The starting design is a 65-residue minibinder that lays two helices against the transcription elongation factor GreA from Katanobacteria. All structures here are computed, and every change in binding is a prediction rather than a measurement.

Target sequence: MFYFLEEDLKDLESRITKLRSELEITAKSIGQNGGGEGAWHDNFAFEEAHRQYALNAKRVSNLQEIREHAQLFDPDTDIGIVQLGKSVTIVEEGSGETQTFQIGSYMIVSNSRDAVSYAAPLAQLISGATIGEVREGVIGGSLKRYKVVKIE

Starting binder sequence: SQEEIDELEFKLVGSANLSSWQMVQEAKKLGISKETEKEVRKAVSGFYELMIDPINALIDILRAQ

The two are predicted to dock like this:
Amino acid sequence: MFYFLEEDLKDLESRITKLRSELEITAKSIGQNGGGEGAWHDNFAFEEAHRQYALNAKRVSNLQEIREHAQLFDPDTDIGIVQLGKSVTIVEEGSGETQTFQIGSYMIVSNSRDAVSYAAPLAQLISGATIGEVREGVIGGSLKRYKVVKIE
Amino acid sequence: SQEEIDELEFKLVGSANLSSWQMVQEAKKLGISKETEKEVRKAVSGFYELMIDPINALIDILRAQ
């Protein structure tokens, strides 16, 4: 089961539609070059078109499976915890670096906002934390410490 | 086990997203314009989608055992 915010689920659906359209274009290109005047003169070009079709078909299949197991999530705005749908601000101890991002859906196909999937190691580390809480864990092979300073 | 493979898939997909977001944040530290940021976000979205392909392939191999 994969949890989604409504906007991200719509984006996923749009991406699937776009990829299906690209599959139709690739399939038409293979058929036109395979059957007409100016047929495939180069086995490499024919093999590349088939490789691209197979790659795109696999992408569609994988995204469709995610969509089929997707569930809309409605965050509880009355609870002041880090959770899917909330925007958080954290400070990394040591570096002092401050980062602000939304805890986003399982898969975020649009990169139009600062959102980190709830599946991401950083989001997992701070999940359920309240303002002022410090979370420590290994991320990217390094020990990291983060303090949650804002939850919206 | 299948549960371990599902947990690995979850972790790898999440890690790919985090890496993509961090790329955008590092670029923003250079003081880029909002127009340049849009181009960076578009390029990073292409990288994220490319990362999903090898993750899917890896998971398929593990599930076939």

The binder's first helix rests F10, V13, L18 and W21 on a largely nonpolar target surface that includes F101, Y106, V116, Y118, P121 and L122. From the second helix, R41 reaches the target loop running from N111 to D114, while E49, D53 and D60 pair with the target's R15, R59 and K58, respectively. Each mutant is compared with the parent sequence, the best design up to that point.

## W21→Y and N56→H

The predicted effect of W21→Y together with N56→H is favorable. Tyrosine keeps the tryptophan's contacts with the target's F101, D114 and V116, but hydrogen bonds to Q99 instead of D114. Binder H56 adds a hydrogen bond to target N62, and binder Y48 now meets target M107. This mutant alone cannot apportion the credit, and both swaps enter the parent sequence.

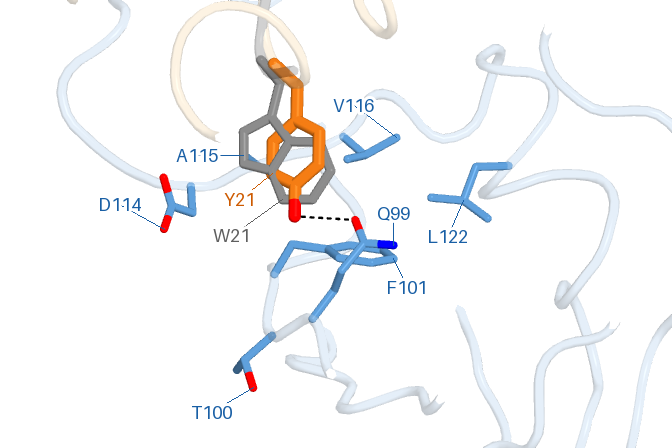
W21→Y near target Q99, F101, D114 and V116, with the old side chain gray, the new one orange and target residues blue. Here and below, any dashes link polar atoms that lie close in one sampled model; the discussion ignores those that don't recur across predictions.

## R41→H

By the model's reckoning, the R41→H mutant is a weaker binder than the parent sequence. Histidine still hydrogen bonds to target N111, but loses the arginine's salt bridge to D114 and its hydrogen bond to the R113 backbone. A shorter, mostly neutral side chain seems to satisfy only part of this loop.

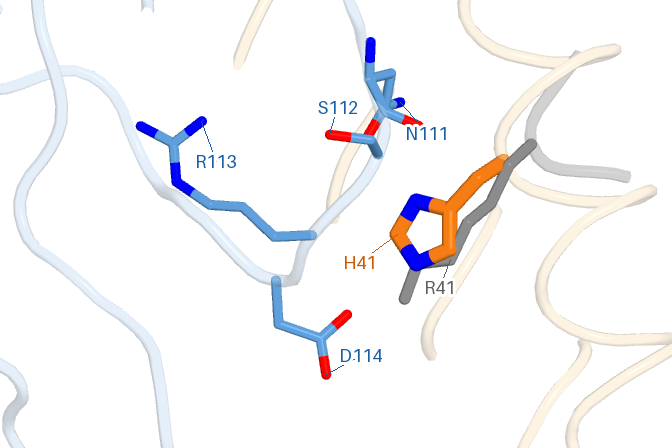
R41→H beside target N111, R113 and D114.

## Y21→D and L50→D

The form carrying Y21→D and L50→D is predicted to grip the target far less tightly, and the model cannot place it reliably. The first swap removes the ring lying against target F101 and V116 and introduces an acid near D114. The second charges a residue that only grazed target R59. Either could be responsible.

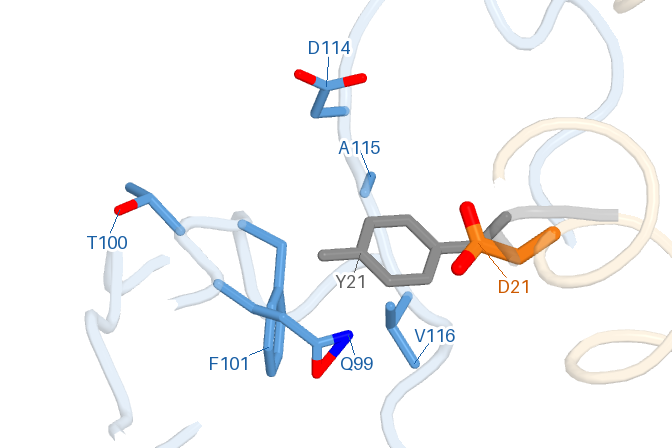
Y21→D near target Q99, F101, D114 and V116.

## H56→N

The computed effect of reverting H56→N is about neutral. Asparagine here touches and hydrogen bonds to target N62, just as histidine does. Since this mutant differs from the starting design only by W21→Y, the earlier gain appears to belong to the tyrosine. The parent sequence retains H56.

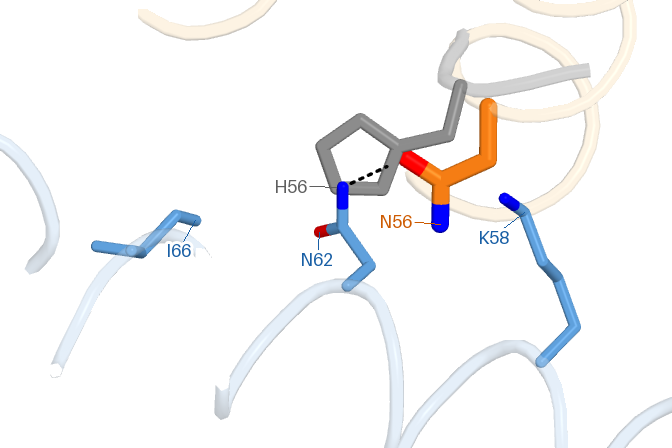
H56→N near target K58, N62 and I66.

## D60→L

The model rates the D60→L mutant a much weaker binder and finds no dependable arrangement for the complex. The aspartate forms a salt bridge with target K58. Leucine cannot, and the loss of that pairing may loosen the far end of the second helix.

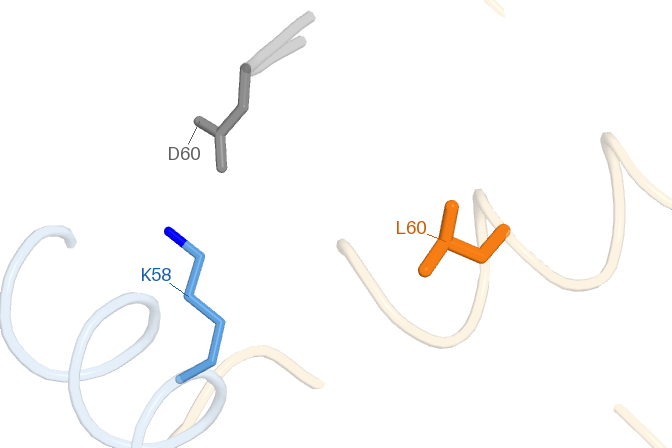
D60→L beside target K58, with the mutant laid onto the earlier design's pose.

## R41→Y

With R41→Y, the binder is expected to hold the target far less tightly. Tyrosine leans against target S112 and R113 and hydrogen bonds to D114, but the bonds to N111 and the R113 backbone disappear. Its neutral hydroxyl is apparently a poor substitute for arginine's charged tip, which can donate hydrogen bonds in several directions.

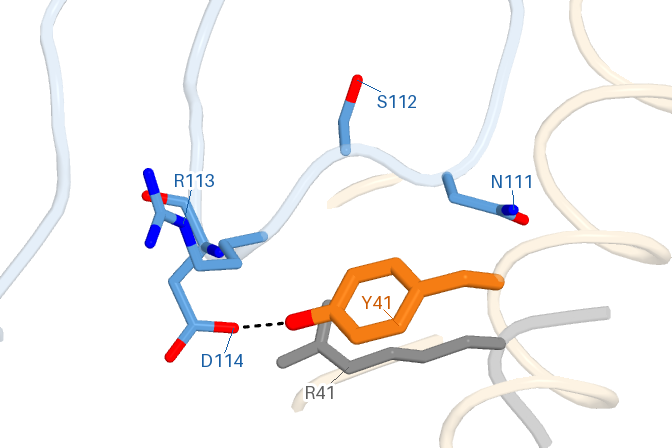
R41→Y beside target N111, S112, R113 and D114.

## I52→E

The predicted effect of I52→E is strongly detrimental. Glutamate gains a salt bridge to target R15 but gives up the isoleucine's nonpolar contact with M107, and binder R41 loses part of its hold on target N111 and R113. The new charge pair probably does not repay the cost of uncovering the methionine.

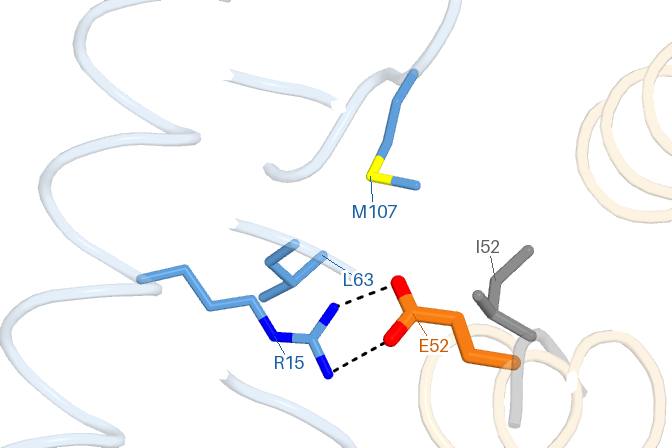
I52→E near target R15, L63 and M107.

## N17→L

In the model, the N17→L mutant binds much more weakly, and its position on the target is uncertain. Asparagine sits against target V116 and S117 and hydrogen bonds to the S117 backbone. Leucine is similar in size but has no polar group, so it may leave that backbone covered and unpartnered.

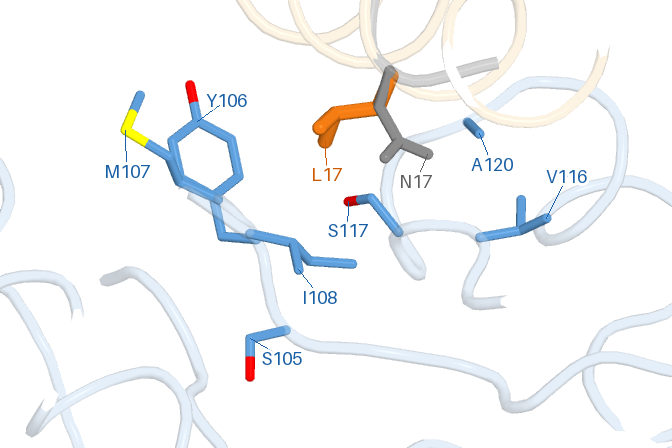
N17→L near target I108, V116 and S117, with the mutant laid onto the earlier design's pose.

## Y21→H

The Y21→H form is predicted to grip less tightly. Histidine preserves the hydrogen bond to target Q99 and the contacts with F101 and V116, but no longer rests against D114. Binder R41 also loses a hydrogen bond to target N111. The smaller ring seems to fill the site less completely.

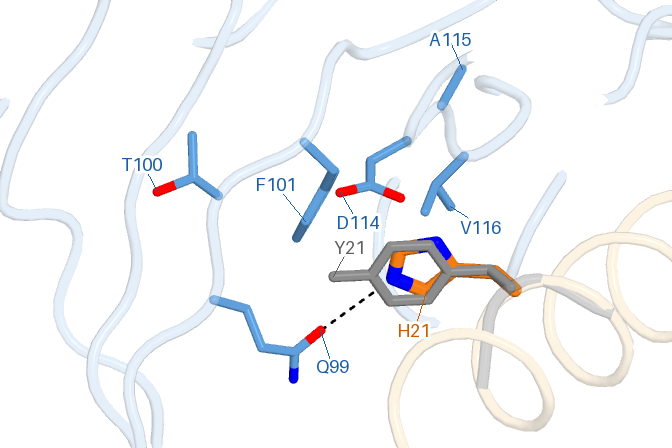
Y21→H near target Q99, F101, D114 and V116.

## Y21→E

The computed effect of Y21→E is severely unfavorable, and no trustworthy complex emerges. Glutamate has no ring to cover target F101 and V116, and it would bring negative charge close to D114. Both features plausibly contribute.

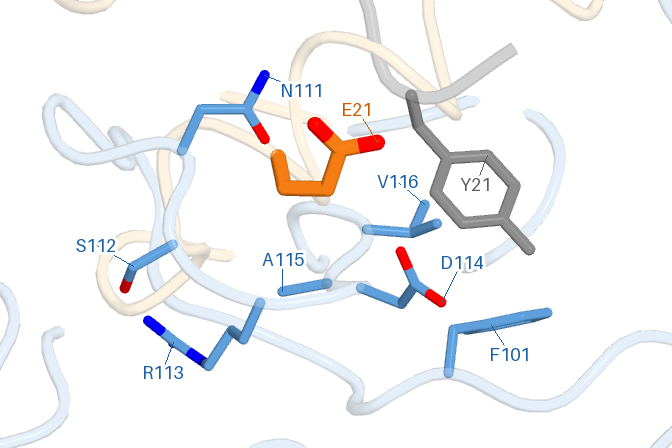
Y21→E near target F101, D114 and V116, with the mutant laid onto the earlier design's pose.

## Y21→K

By the model's estimate, the Y21→K mutant is a far weaker binder, again without a settled position. Lysine could in principle pair with target D114, yet it fares badly, as glutamate does. With either charge disfavored, the aromatic surface against target F101 and V116 looks like the main requirement.

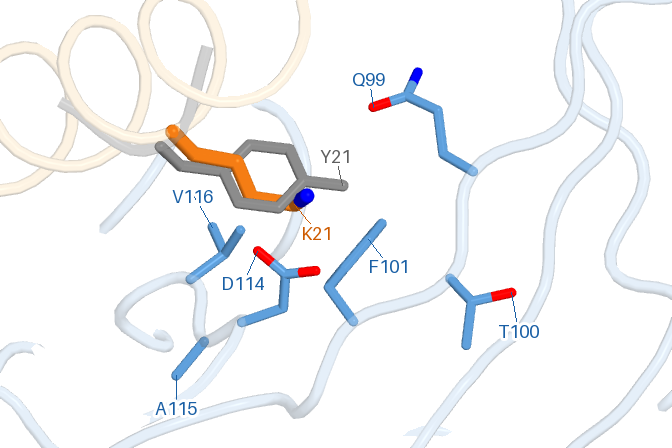
Y21→K near target Q99, F101, D114 and V116.

## R41→N

The R41→N form is expected to grip far less tightly, and the model cannot dock it convincingly. Asparagine can form hydrogen bonds, but it is short and uncharged. Like the histidine and tyrosine results, this suggests that engaging target N111, R113 and D114 together takes arginine's combination of reach and charge.

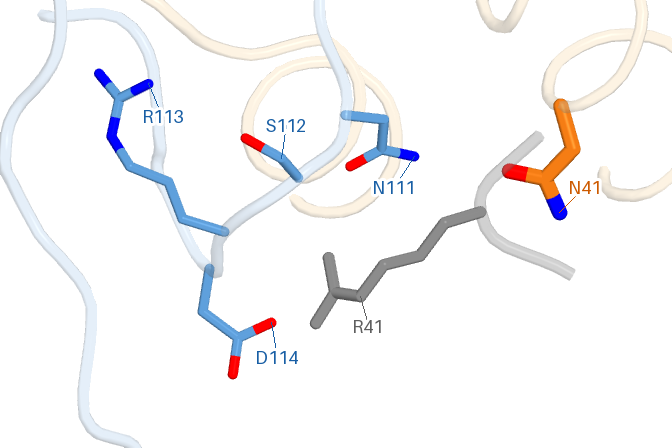
R41→N beside target N111, R113 and D114, with the mutant laid onto the earlier design's pose.

## N17→W

The effect of N17→W on predicted binding is heavily detrimental. Tryptophan touches target I108 and S117, but the hydrogen bond to the S117 backbone is gone, as is one between binder R41 and target N111. As with leucine, added nonpolar surface does not seem to replace the polar contact, and the bulk may also shift the binder.

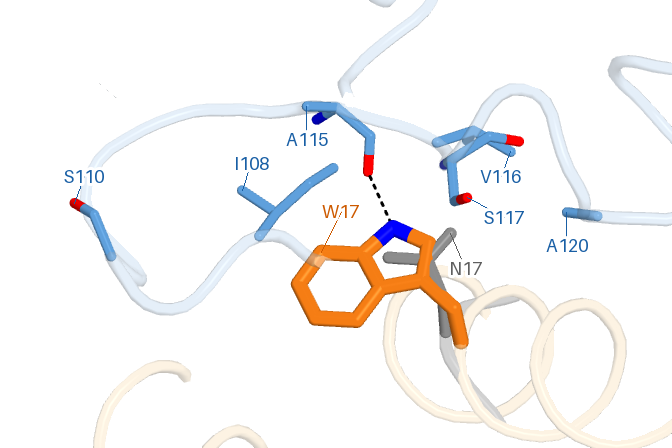
N17→W near target I108, V116 and S117.

## V13→R and V24→I

The model judges the mutant with V13→R and V24→I a much weaker binder. Arginine still lies against target Y106, as valine did. Isoleucine presses on target N111, which V24 only brushed, while binder R41 loses its hydrogen bonds to that residue. Crowding at N111 is one possible cause and the large, charged R13 another, but the swaps are not tested separately.

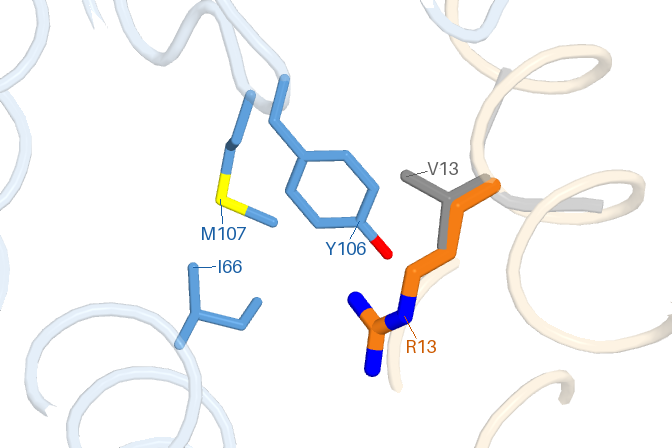
V13→R near target I66, Y106 and M107.

## N17→S

The N17→S form is predicted to grip the target more tightly. Serine keeps the hydrogen bond to the target's S117 backbone while shedding the contact with V116. Elsewhere, binder E49 gains a salt bridge to target R59, although R41's backbone bond to target N111 and H56's bond to target N62 lapse. A smaller polar side chain may let the helix settle more comfortably. S17 joins the parent sequence.

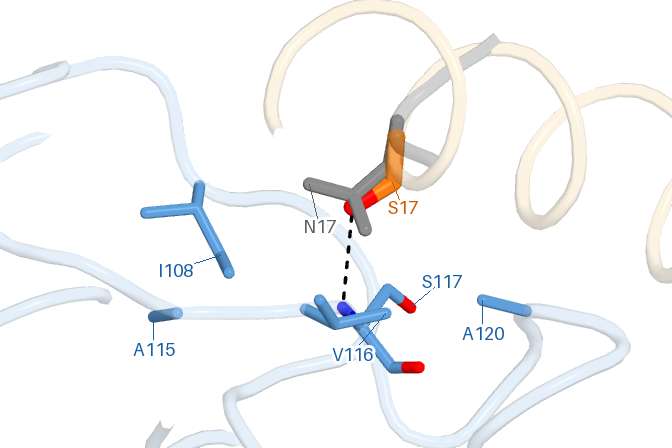
N17→S near target I108, V116 and S117.

## D60→E

The computed effect of D60→E is sharply unfavorable, leaving the binder's placement in doubt. Glutamate retains the charge that pairs with target K58 and is only a methylene longer. Taken with the leucine result, this hints that aspartate's geometry matters as well as its charge, though the contacts do not explain so large a loss.

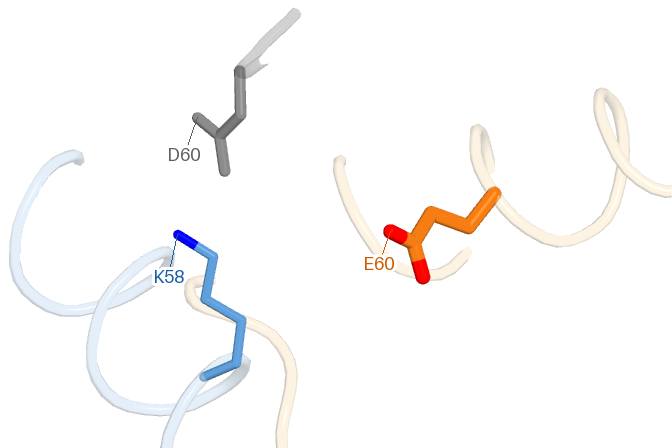
D60→E beside target K58, with the mutant laid onto the earlier design's pose.

## L18→V

According to the model, the L18→V mutant binds much more weakly. Leucine reaches target P121 and L122, whereas the shorter valine meets V116 and A120 instead. Binder Y21 loses its hydrogen bond to target Q99, a change that the return of H56's bond to target N62 does not offset. Valine's limited reach is a likely cause, perhaps along with its poorer fit to a helix.

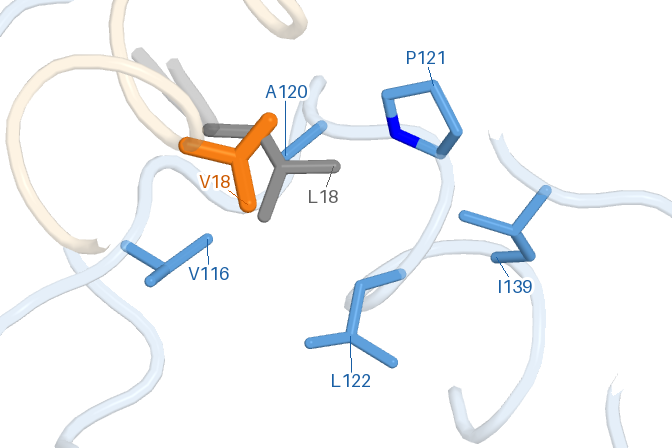
L18→V near target V116, A120, P121 and L122.

## P54→A

With P54→A, the binder is expected to grip more tightly. Neither residue makes a lasting contact with the target, so the benefit is presumably indirect: alanine restores a backbone hydrogen-bond donor that proline denies the second helix. Along that helix, S45 shifts its hydrogen bond from the backbone of target N111 to that of V109, D53 closes on target R59, and H56 bonds to target N62 again. Binder F10 loses touch with target Q124. A54 is carried into the parent sequence.

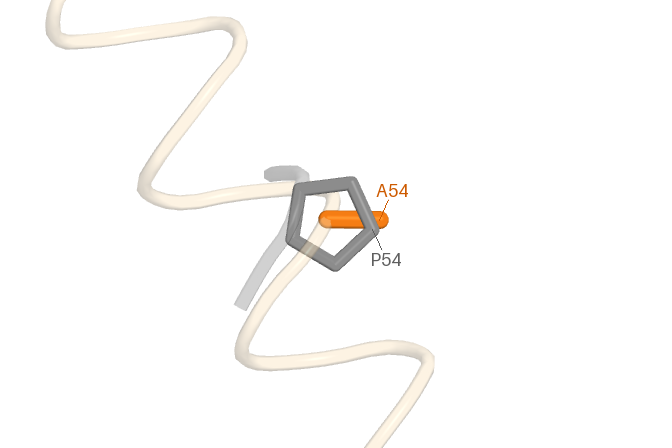
P54→A, with no target residue close enough to be drawn.

## L18→Q

The predicted effect of L18→Q is roughly neutral. Glutamine keeps the leucine's contacts with target P121 and L122 and adds a hydrogen bond to the L122 backbone, while binder S45 loses its bond to target V109. Set beside valine, this suggests that reach matters more here than a strictly nonpolar side chain. The parent sequence keeps L18.

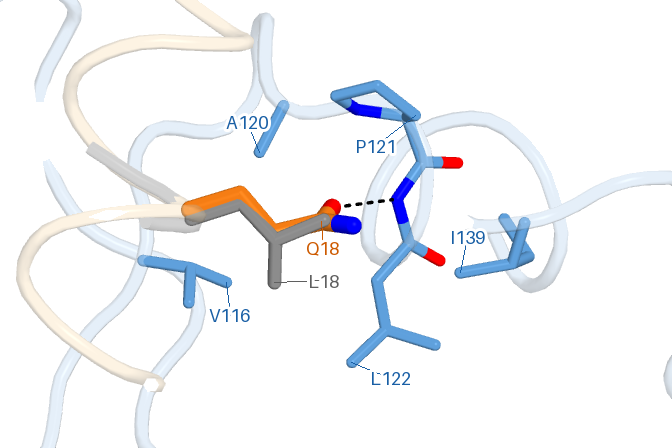
L18→Q near target V116, A120, P121 and L122.

## What the target asks of a binder

The best design carries N17→S, W21→Y, P54→A and N56→H. It is predicted to bind far better than the starting design, with a confidently modelled interface.

Final binder sequence: SQEEIDELEFKLVGSASLSSYQMVQEAKKLGISKETEKEVRKAVSGFYELMIDAIHALIDILRAQ

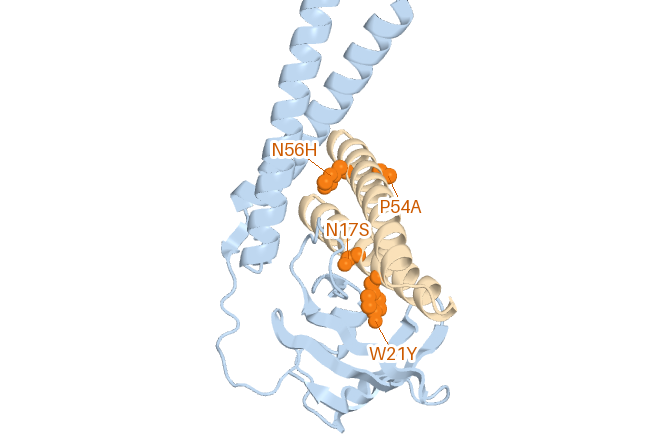
The whole final complex, with the target pale blue, the binder pale orange and the side chains that differ from the start as orange spheres.

On the binder's first helix, the predictions favor a small polar residue at position 17, best serine, to meet the target's S117 backbone. Position 18 needs enough length to reach target P121 and L122, which leucine or glutamine supplies. Position 21 suits an aromatic ring, preferably tyrosine, lying against target F101 and V116 and bonding to Q99. Binder F10 and V13 cover target Y106, and K28 and K29 pair with target D114 and E97, though none of these is tested alone.

On the second helix, the predictions favor arginine at 41 for the target's N111 to D114 loop, a nonpolar residue such as isoleucine at 52 against target M107, and specifically aspartate at 60 opposite target K58. The untested acids E49 and D53 complement target R15 and R59. Position 56 accepts histidine or asparagine beside target N62, and alanine is preferred to proline at 54.

The predictions argue against large or nonpolar side chains at binder position 17, valine at 18, charge at 21, glutamate at 52, and every replacement tried for R41 or D60.